Tuning a nanobody against a LysR family substrate-binding domain

The starting design is a 118-residue nanobody (VHH) modelled against a LysR family substrate-binding domain-containing protein from Actinomycetes. Structures and effects on binding all come from computation, not from experiment.

Target: MRLSDRRVHSFDFADPYVGLADGSSDVAFVRPPLLMQDWLGIETLFVEPRVLVVSANSPLAELSEVSVERVTDEFFVARKAPENWRNYWLAAESRQGEPVRVGAEVATVDECFEAILAERGVAFSQASTQRFYSRPSLAFVPVTDIPPTALSIAWRTDVDSASVRDFIDIARAVASFHTVPGAWSTKPYAPSGEDVRRTTG

Starting nanobody: QVQLQESGGGLVQAGGSLRLSCAASGSTSSILATGWYRQAPGKEREFVAAISIFGGTNYADSVKGRFTISRDNAKNTVYLQMNSLKPEDTAVYYCAVLSLLDLTRLYWGQGTQVTVSS

The two are predicted to dock like this:
Amino acid sequence: MRLSDRRVHSFDFADPYVGLADGSSDVAFVRPPLLMQDWLGIETLFVEPRVLVVSANSPLAELSEVSVERVTDEFFVARKAPENWRNYWLAAESRQGEPVRVGAEVATVDECFEAILAERGVAFSQASTQRFYSRPSLAFVPVTDIPPTALSIAWRTDVDSASVRDFIDIARAVASFHTVPGAWSTKPYAPSGEDVRRTTG
Amino acid sequence: QVQLQESGGGLVQAGGSLRLSCAASGSTSSILATGWYRQAPGKEREFVAAISIFGGTNYADSVKGRFTISRDNAKNTVYLQMNSLKPEDTAVYYCAVLSLLDLTRLYWGQGTQVTVSS
Repeated sequence: MRLSDRRVHSFDFADPYVGLADGSSDVAFVRPPLLMQDWLGIETLFVEPRVLVVSANSPLAELSEVSVERVTDEFFVARKAPENWRNYWLAAESRQGEPVRVGAEVATVDECFEAILAERGVAFSQASTQRFYSRPSLAFVPVTDIPPTALSIAWRTDVDSASVRDFIDIARAVASFHTVPGAWSTKPYAPSGEDVRRTTG
Repeated sequence: QVQLQESGGGLVQAGGSLRLSCAASGSTSSILATGWYRQAPGKEREFVAAISIFGGTNYADSVKGRFTISRDNAKNTVYLQMNSLKPEDTAVYYCAVLSLLDLTRLYWGQGTQVTVSS
């Protein structure tokens, strides 16, 4: 059973760094893509496939899987986010040059699902979303031909805090399950981000 | 919102074993991971072991092979089995949880004393 805590569901897509950039957070779960930053420490916990999120009433909900080509004509829900992050979650680079048709722009995960349920569009998400947001009105369809996405723990390297170290150590326990698709956990609060090539540890 | 109660501490001779329990109550469905930390007098608190709701684990190097963390979901309880105990394992052991209620911090128990005599 999942909790609907406002702090967990109110994360704003405008900030893929989850408060790390402006210092309002010292540690956070992040998703790709993130641009390299001198202050950014990051460690990937696991990698998971992406899925298409649709209304359960959609004909797409009946498919066992889809390709990006199969859905190029669909309207998509776009994130109000930096352009690289927005395009990543629209799978823009996997569309063989086809433009994305945008049916809604949203600031939060909850707004995204509301737009999908109102039939304003479909969206790509990480596979673990199904575990956190399993609702009878939504369907989650595996996508065959886009790169998987990472969940990472990130922190400010210019902050030396026992609390941050304690948080990272417990969070690393999350990493050990990621080899079994469909058994993955999601964090309703945890944002998506780009893999950072620099590794700190 | 989440309350943690540690138990199972005590006095044991070196080479012996203890099992610590961390029983959770309140908003237990929000727990993603539970960990054990320890603090010896005059030292900083240090990580010991953690387990996620998915069964993944993380251990400090100093306890690998001697300590095992496990979870009983029906009882909302996490266990730390401590074998081959050494005097340097003497500390107050704290349970902590990573919760969906606030992903910016850990929730802590009050601790249980473990004393290993030579």

Numbering runs sequentially along each chain, not by an antibody scheme. The nanobody lies along the target helix spanning R165 to V174. Its A33, A50, L98 and L106 surround target I170, while framework E44 and R45 form salt bridges with target R165 and D166. In CDR2, F54 rests on target R131, F177 and W184, and CDR3 reaches target F29 and F132. Each variant is built on and compared with the best design so far, called the reference.

1. With A50->Y + L103->Q, the binder is expected to bind much less tightly. A50 in CDR2 sits against target I170, and L103 in CDR3 against target F29. The variant has no reliable pose, so explanations are inferences: tyrosine may crowd the helix, and glutamine brings a polar group to an aromatic surface.

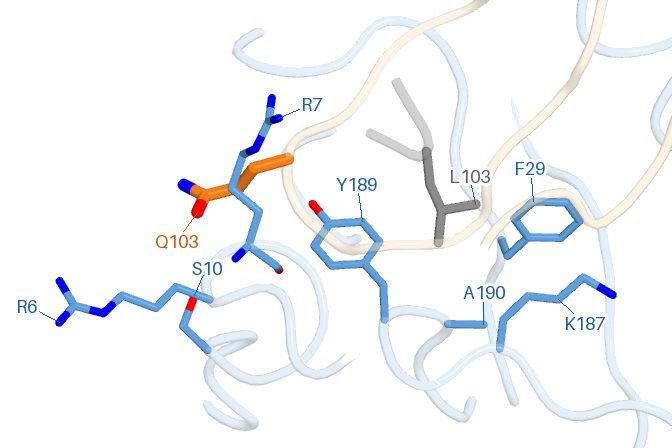
L103->Q laid onto the earlier pose near target R7 and F29, with the old side chain gray, the new one orange and target residues blue. Dashes in these pictures mark polar contacts in a single prediction; the discussion ignores those that don't recur across predictions.

2. For L98->Y + L106->I, predicted binding is far weaker than the reference's. These CDR3 leucines share target F167 and I170, and L98 also meets F29 and A171. No trustworthy pose emerges. Tyrosine may be too large for that enclosed spot, though the isoleucine could contribute.

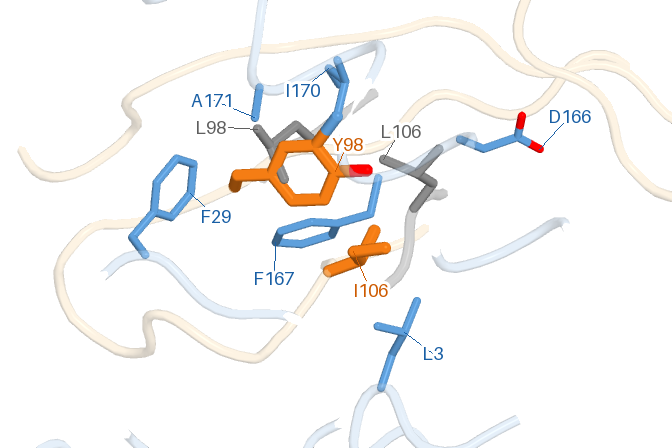
L98->Y + L106->I with target F29, F167, I170 and A171.

3. Upon S30->G + L106->H, the complex is predicted to form far less readily. S30 in CDR1 has no lasting target contact, whereas L106 covers target D166, F167 and I170. The model cannot place this variant with confidence, plausibly because polar histidine suits that mostly greasy patch poorly.

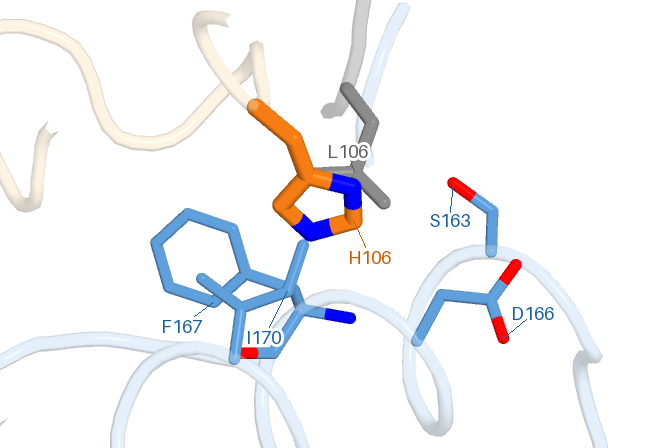
L106->H with target D166, F167 and I170.

4. Carrying G35->L + F54->T, the binder is expected to engage the target much less readily. G35 in CDR1 only grazes target I170, perhaps leaving no room for leucine. Threonine also cannot supply the broad ring that F54 lays on target F177 and W184. With no dependable pose, either change could be responsible.

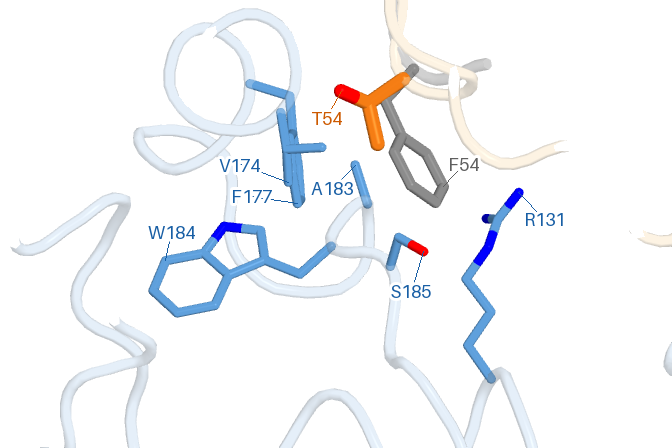
F54->T laid onto the earlier pose near target R131, F177 and W184.

5. The pair I51->Y + A96->H is predicted to be strongly affinity-reducing. I51 in CDR2 just brushes target A173, and A96 in CDR3 just brushes I170. Such light contacts explain little, and the variant's placement is uncertain. Two added rings may disturb the nanobody's own packing.

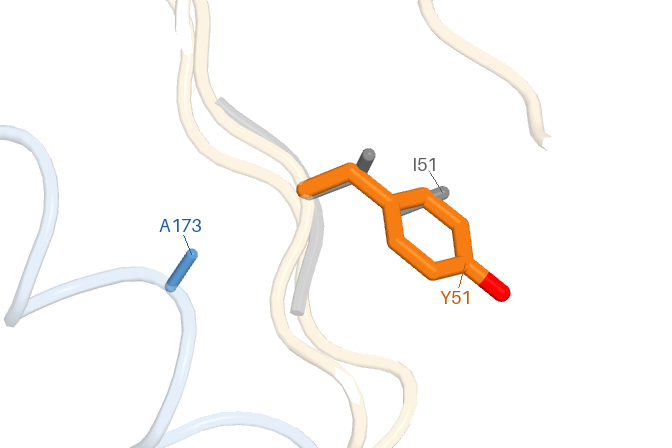
I51->Y laid onto the earlier pose beside target A173.

6. As a result of G56->R + L100->W, predicted affinity decreases. In CDR2, R56 presses on target S176, which glycine hardly reached, and W100 in CDR3 keeps the leucine's contact with target F132. But the pose moves, and binder N58 loses its packing against target R172 and A173. The extra bulk seems to cost contact along the helix.

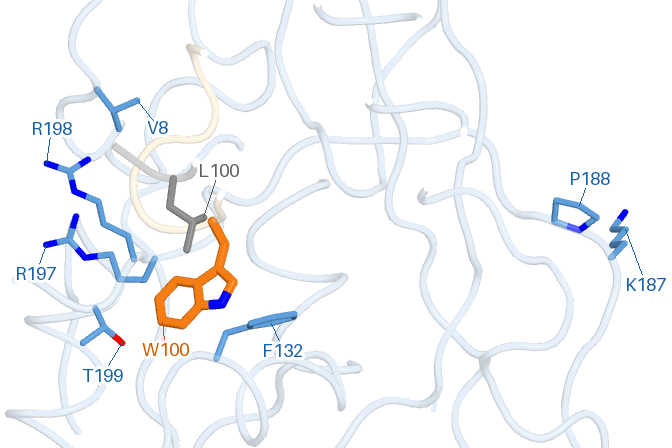
L100->W with target V8, F132, K187 and P188.

7. With A33->N + R105->Q, the binder is expected to hold on far less tightly. A33 in CDR1 lies directly on target I170, while R105 in CDR3 only skims F167. No convincing pose results. A larger, polar asparagine against the hydrophobic helix face is the likelier cause, though it is not tested alone.

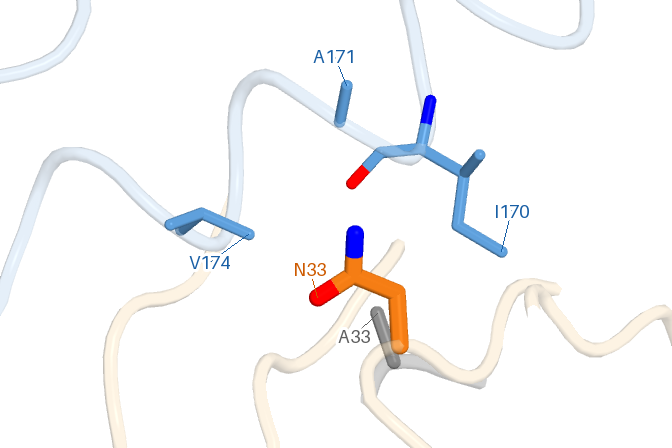
A33->N laid onto the earlier pose near target I170, A171 and V174.

8. For D102->W + L106->R, the prediction is much weaker binding than the reference. D102 in CDR3 lies against target R7, so tryptophan removes a negative charge beside a positive one. Arginine puts a charge where L106 covers target F167 and I170. Both look unfavorable, but there is no reliable pose to check.

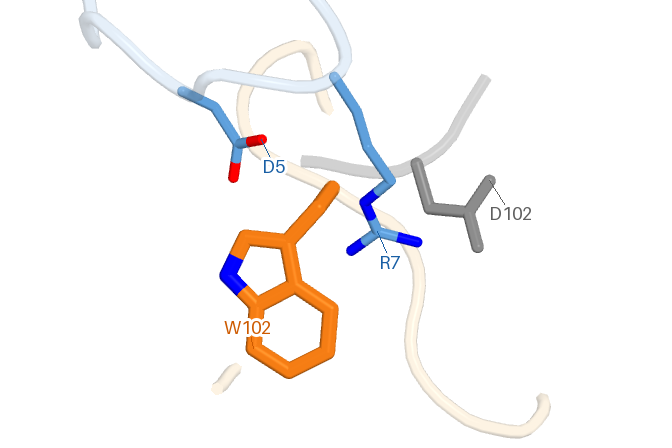
D102->W laid onto the earlier pose near target D5 and R7.

9. Upon L98->Y + L103->F, the modelled complex forms much less readily. Both leucines touch target F29, and with rings in their place the model settles on no clear pose. This second large drop involving Y98 suggests limited space there, although each comes with another change.

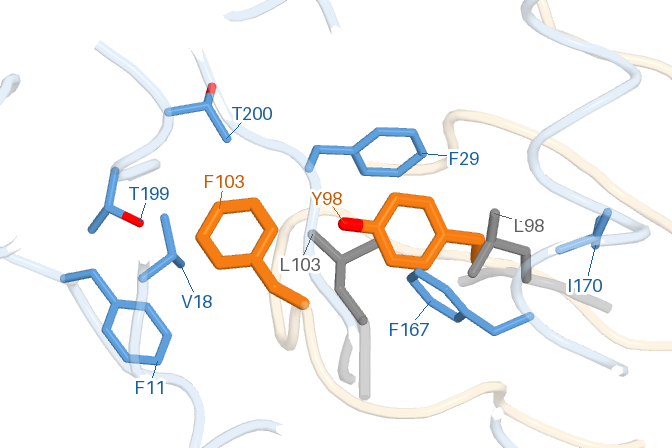
L98->Y + L103->F with target F29, F167 and I170.

10. Given F54->Y + G56->I, the binder is predicted to bind less readily. Y54 keeps target F177 but loses R131 and W184, while I56 gains packing on S176 and F177. As the pose shifts, binder A50 leaves target I170, and S52 loses its packing and hydrogen bond with target A173. The new contacts apparently do not repay those losses.

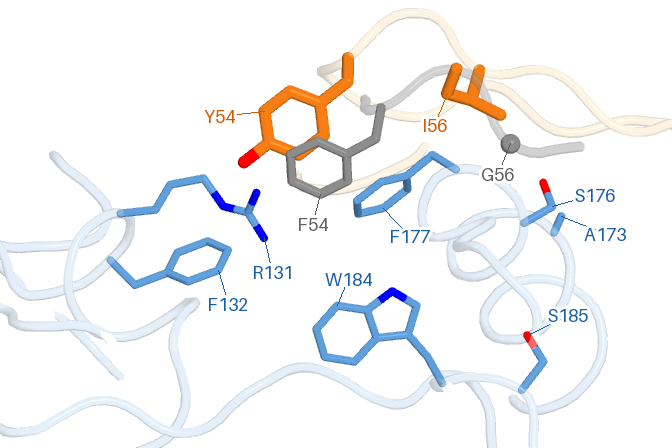
F54->Y + G56->I with target R131, S176, F177 and W184.

11. The pair S30->K + I51->T is computed to be affinity-enhancing. K30 now reaches lightly to target F132, where serine had no steady partner, and T51 brushes target A173 just as isoleucine did. A lysine's hydrocarbon stem can lie against a ring, but these faint contacts do not really explain the gain. Both changes carry forward into the new reference.

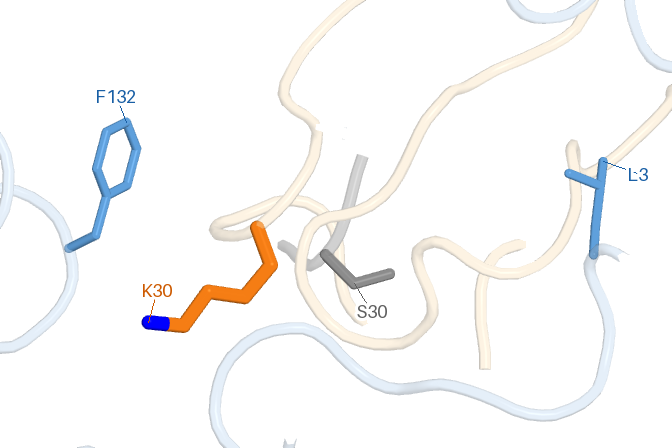
S30->K with target L3 and F132.

12. Following G55->P + L106->I, predicted affinity roughly holds. P55 in CDR2 adds a glancing touch on target S176, and I106 keeps the leucine's contacts with D166, F167 and I170. Binder Y37 gains a hydrogen bond to the target I170 backbone. Isoleucine thus seems tolerated, which points to Y98 as the problem in variant 2. The reference stays as it is.

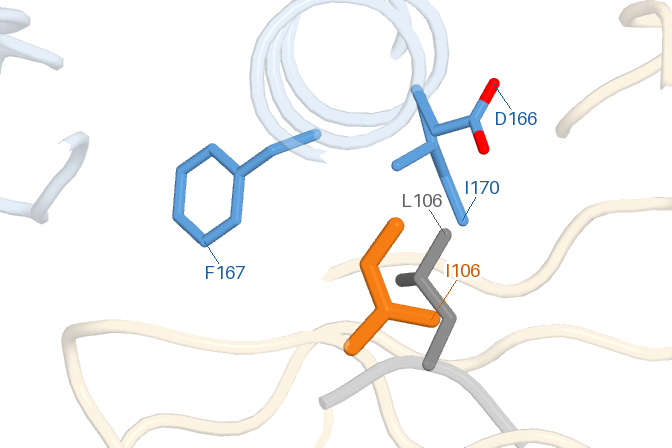
L106->I with target D166, F167 and I170.

13. With G56->V + L103->G, the binder is expected to bind more tightly. V56 settles on target V174, a good hydrophobic match. G103 gives up the leucine's packing on target V8 and F29 and only skims the V27 to F29 strand and F167. The pose adjusts: binder L32 moves from target V174 to F46, A33 picks up V174, and Y37 hydrogen-bonds to the I170 backbone, while S52 loses its hold on A173. Trimming CDR3 may permit this reseating, but neither change is isolated. Both enter the reference.

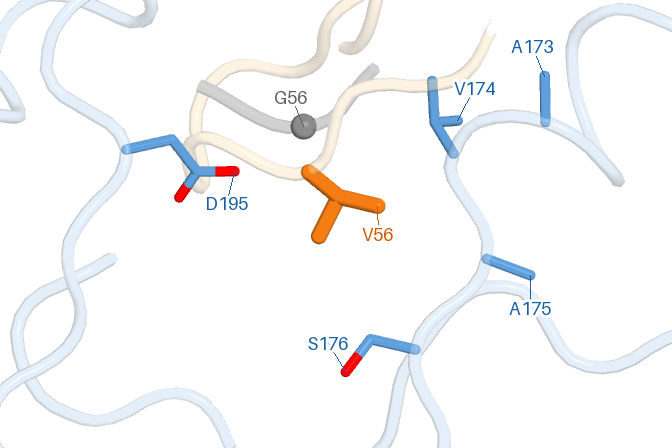
G56->V with target A173, V174, A175 and S176.

14. For I53->V + F54->D, binding is predicted to fall far below the reference. I53 in CDR2 only grazes target R131 and F132, but F54 now nestles among F46, V180 and W184. The variant has no dependable pose, most plausibly because a charged aspartate is a poor fit for that hydrophobic cluster.

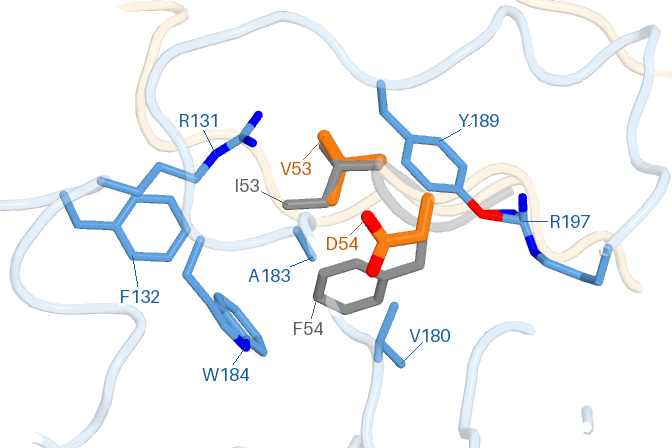
I53->V + F54->D laid onto the earlier pose near target R131, F132, V180 and W184.

15. Upon F54->G + R105->M, the complex is expected to form far less readily. M105 removes a like-charge approach to target R6 and packs on V8, A28, F29, I153 and F167, which looks attractive. However, G54 retains none of the ring's contacts, the pose moves, and binder L106 comes off target I170. Those losses probably outweigh whatever methionine adds.

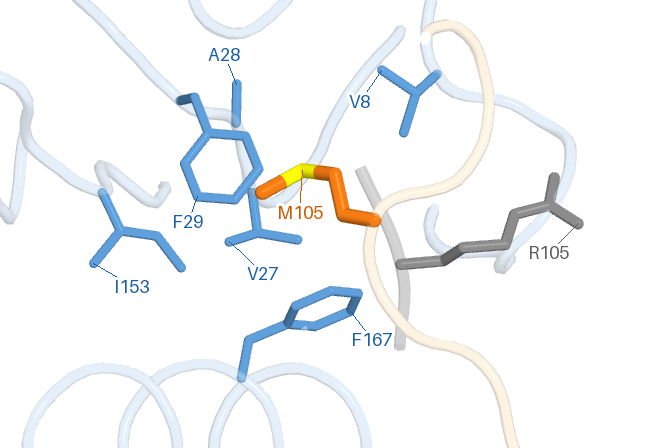
R105->M with target V8, A28, F29, I153 and F167, showing the old binder laid onto the new pose.

16. Carrying L32->K + I53->Y, the binder is predicted to bind much less readily. L32 in CDR1 sits among target F29, F46 and F132, where burying a lysine's charge would be costly. Tyrosine may also crowd target R131 and F132, which I53 scarcely meets. No reliable pose is available to separate these ideas.

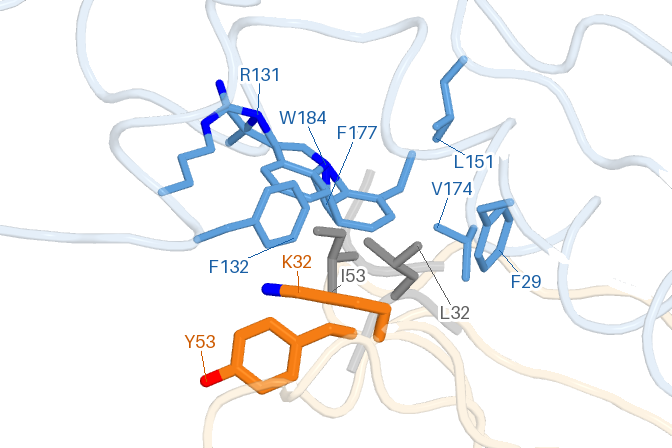
L32->K + I53->Y with target F29, R131, F132 and W184.

The best design overall is variant 13, which carries S30->K + I51->T + G56->V + L103->G. It is predicted to bind better than the start and has a confidently modelled interface, in which K30 packs against target F132.

Final nanobody: QVQLQESGGGLVQAGGSLRLSCAASGSTSKILATGWYRQAPGKEREFVAATSIFGVTNYADSVKGRFTISRDNAKNTVYLQMNSLKPEDTAVYYCAVLSLLDGTRLYWGQGTQVTVSS

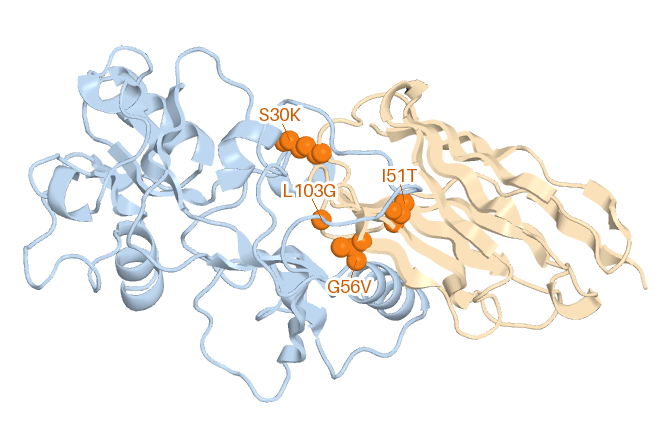
The whole final complex, with the target pale blue, the binder pale orange and the side chains that differ from the start as orange spheres.

The predictions favor a close hydrophobic fit along the target helix bearing F167, I170 and V174. On the binder, that means small residues at 33, 35 and 50, leucine at 98, and leucine or isoleucine at 106. Binder L32 and L100 cover the target's F29 and F132, and phenylalanine at 54 fills the F46, V180 and W184 cluster; every variant replacing it fares worse. The framework salt bridges from E44 and R45 to target R165 and D166 are present in both the starting and final designs, though never tested.

At the edges, the predictions favor K30 with T51, and V56 with G103, each supported only as a pair. They argue against charged or polar groups on the hydrophobic patches, bulky rings near target I170, and new contacts gained at the cost of the grip on that helix.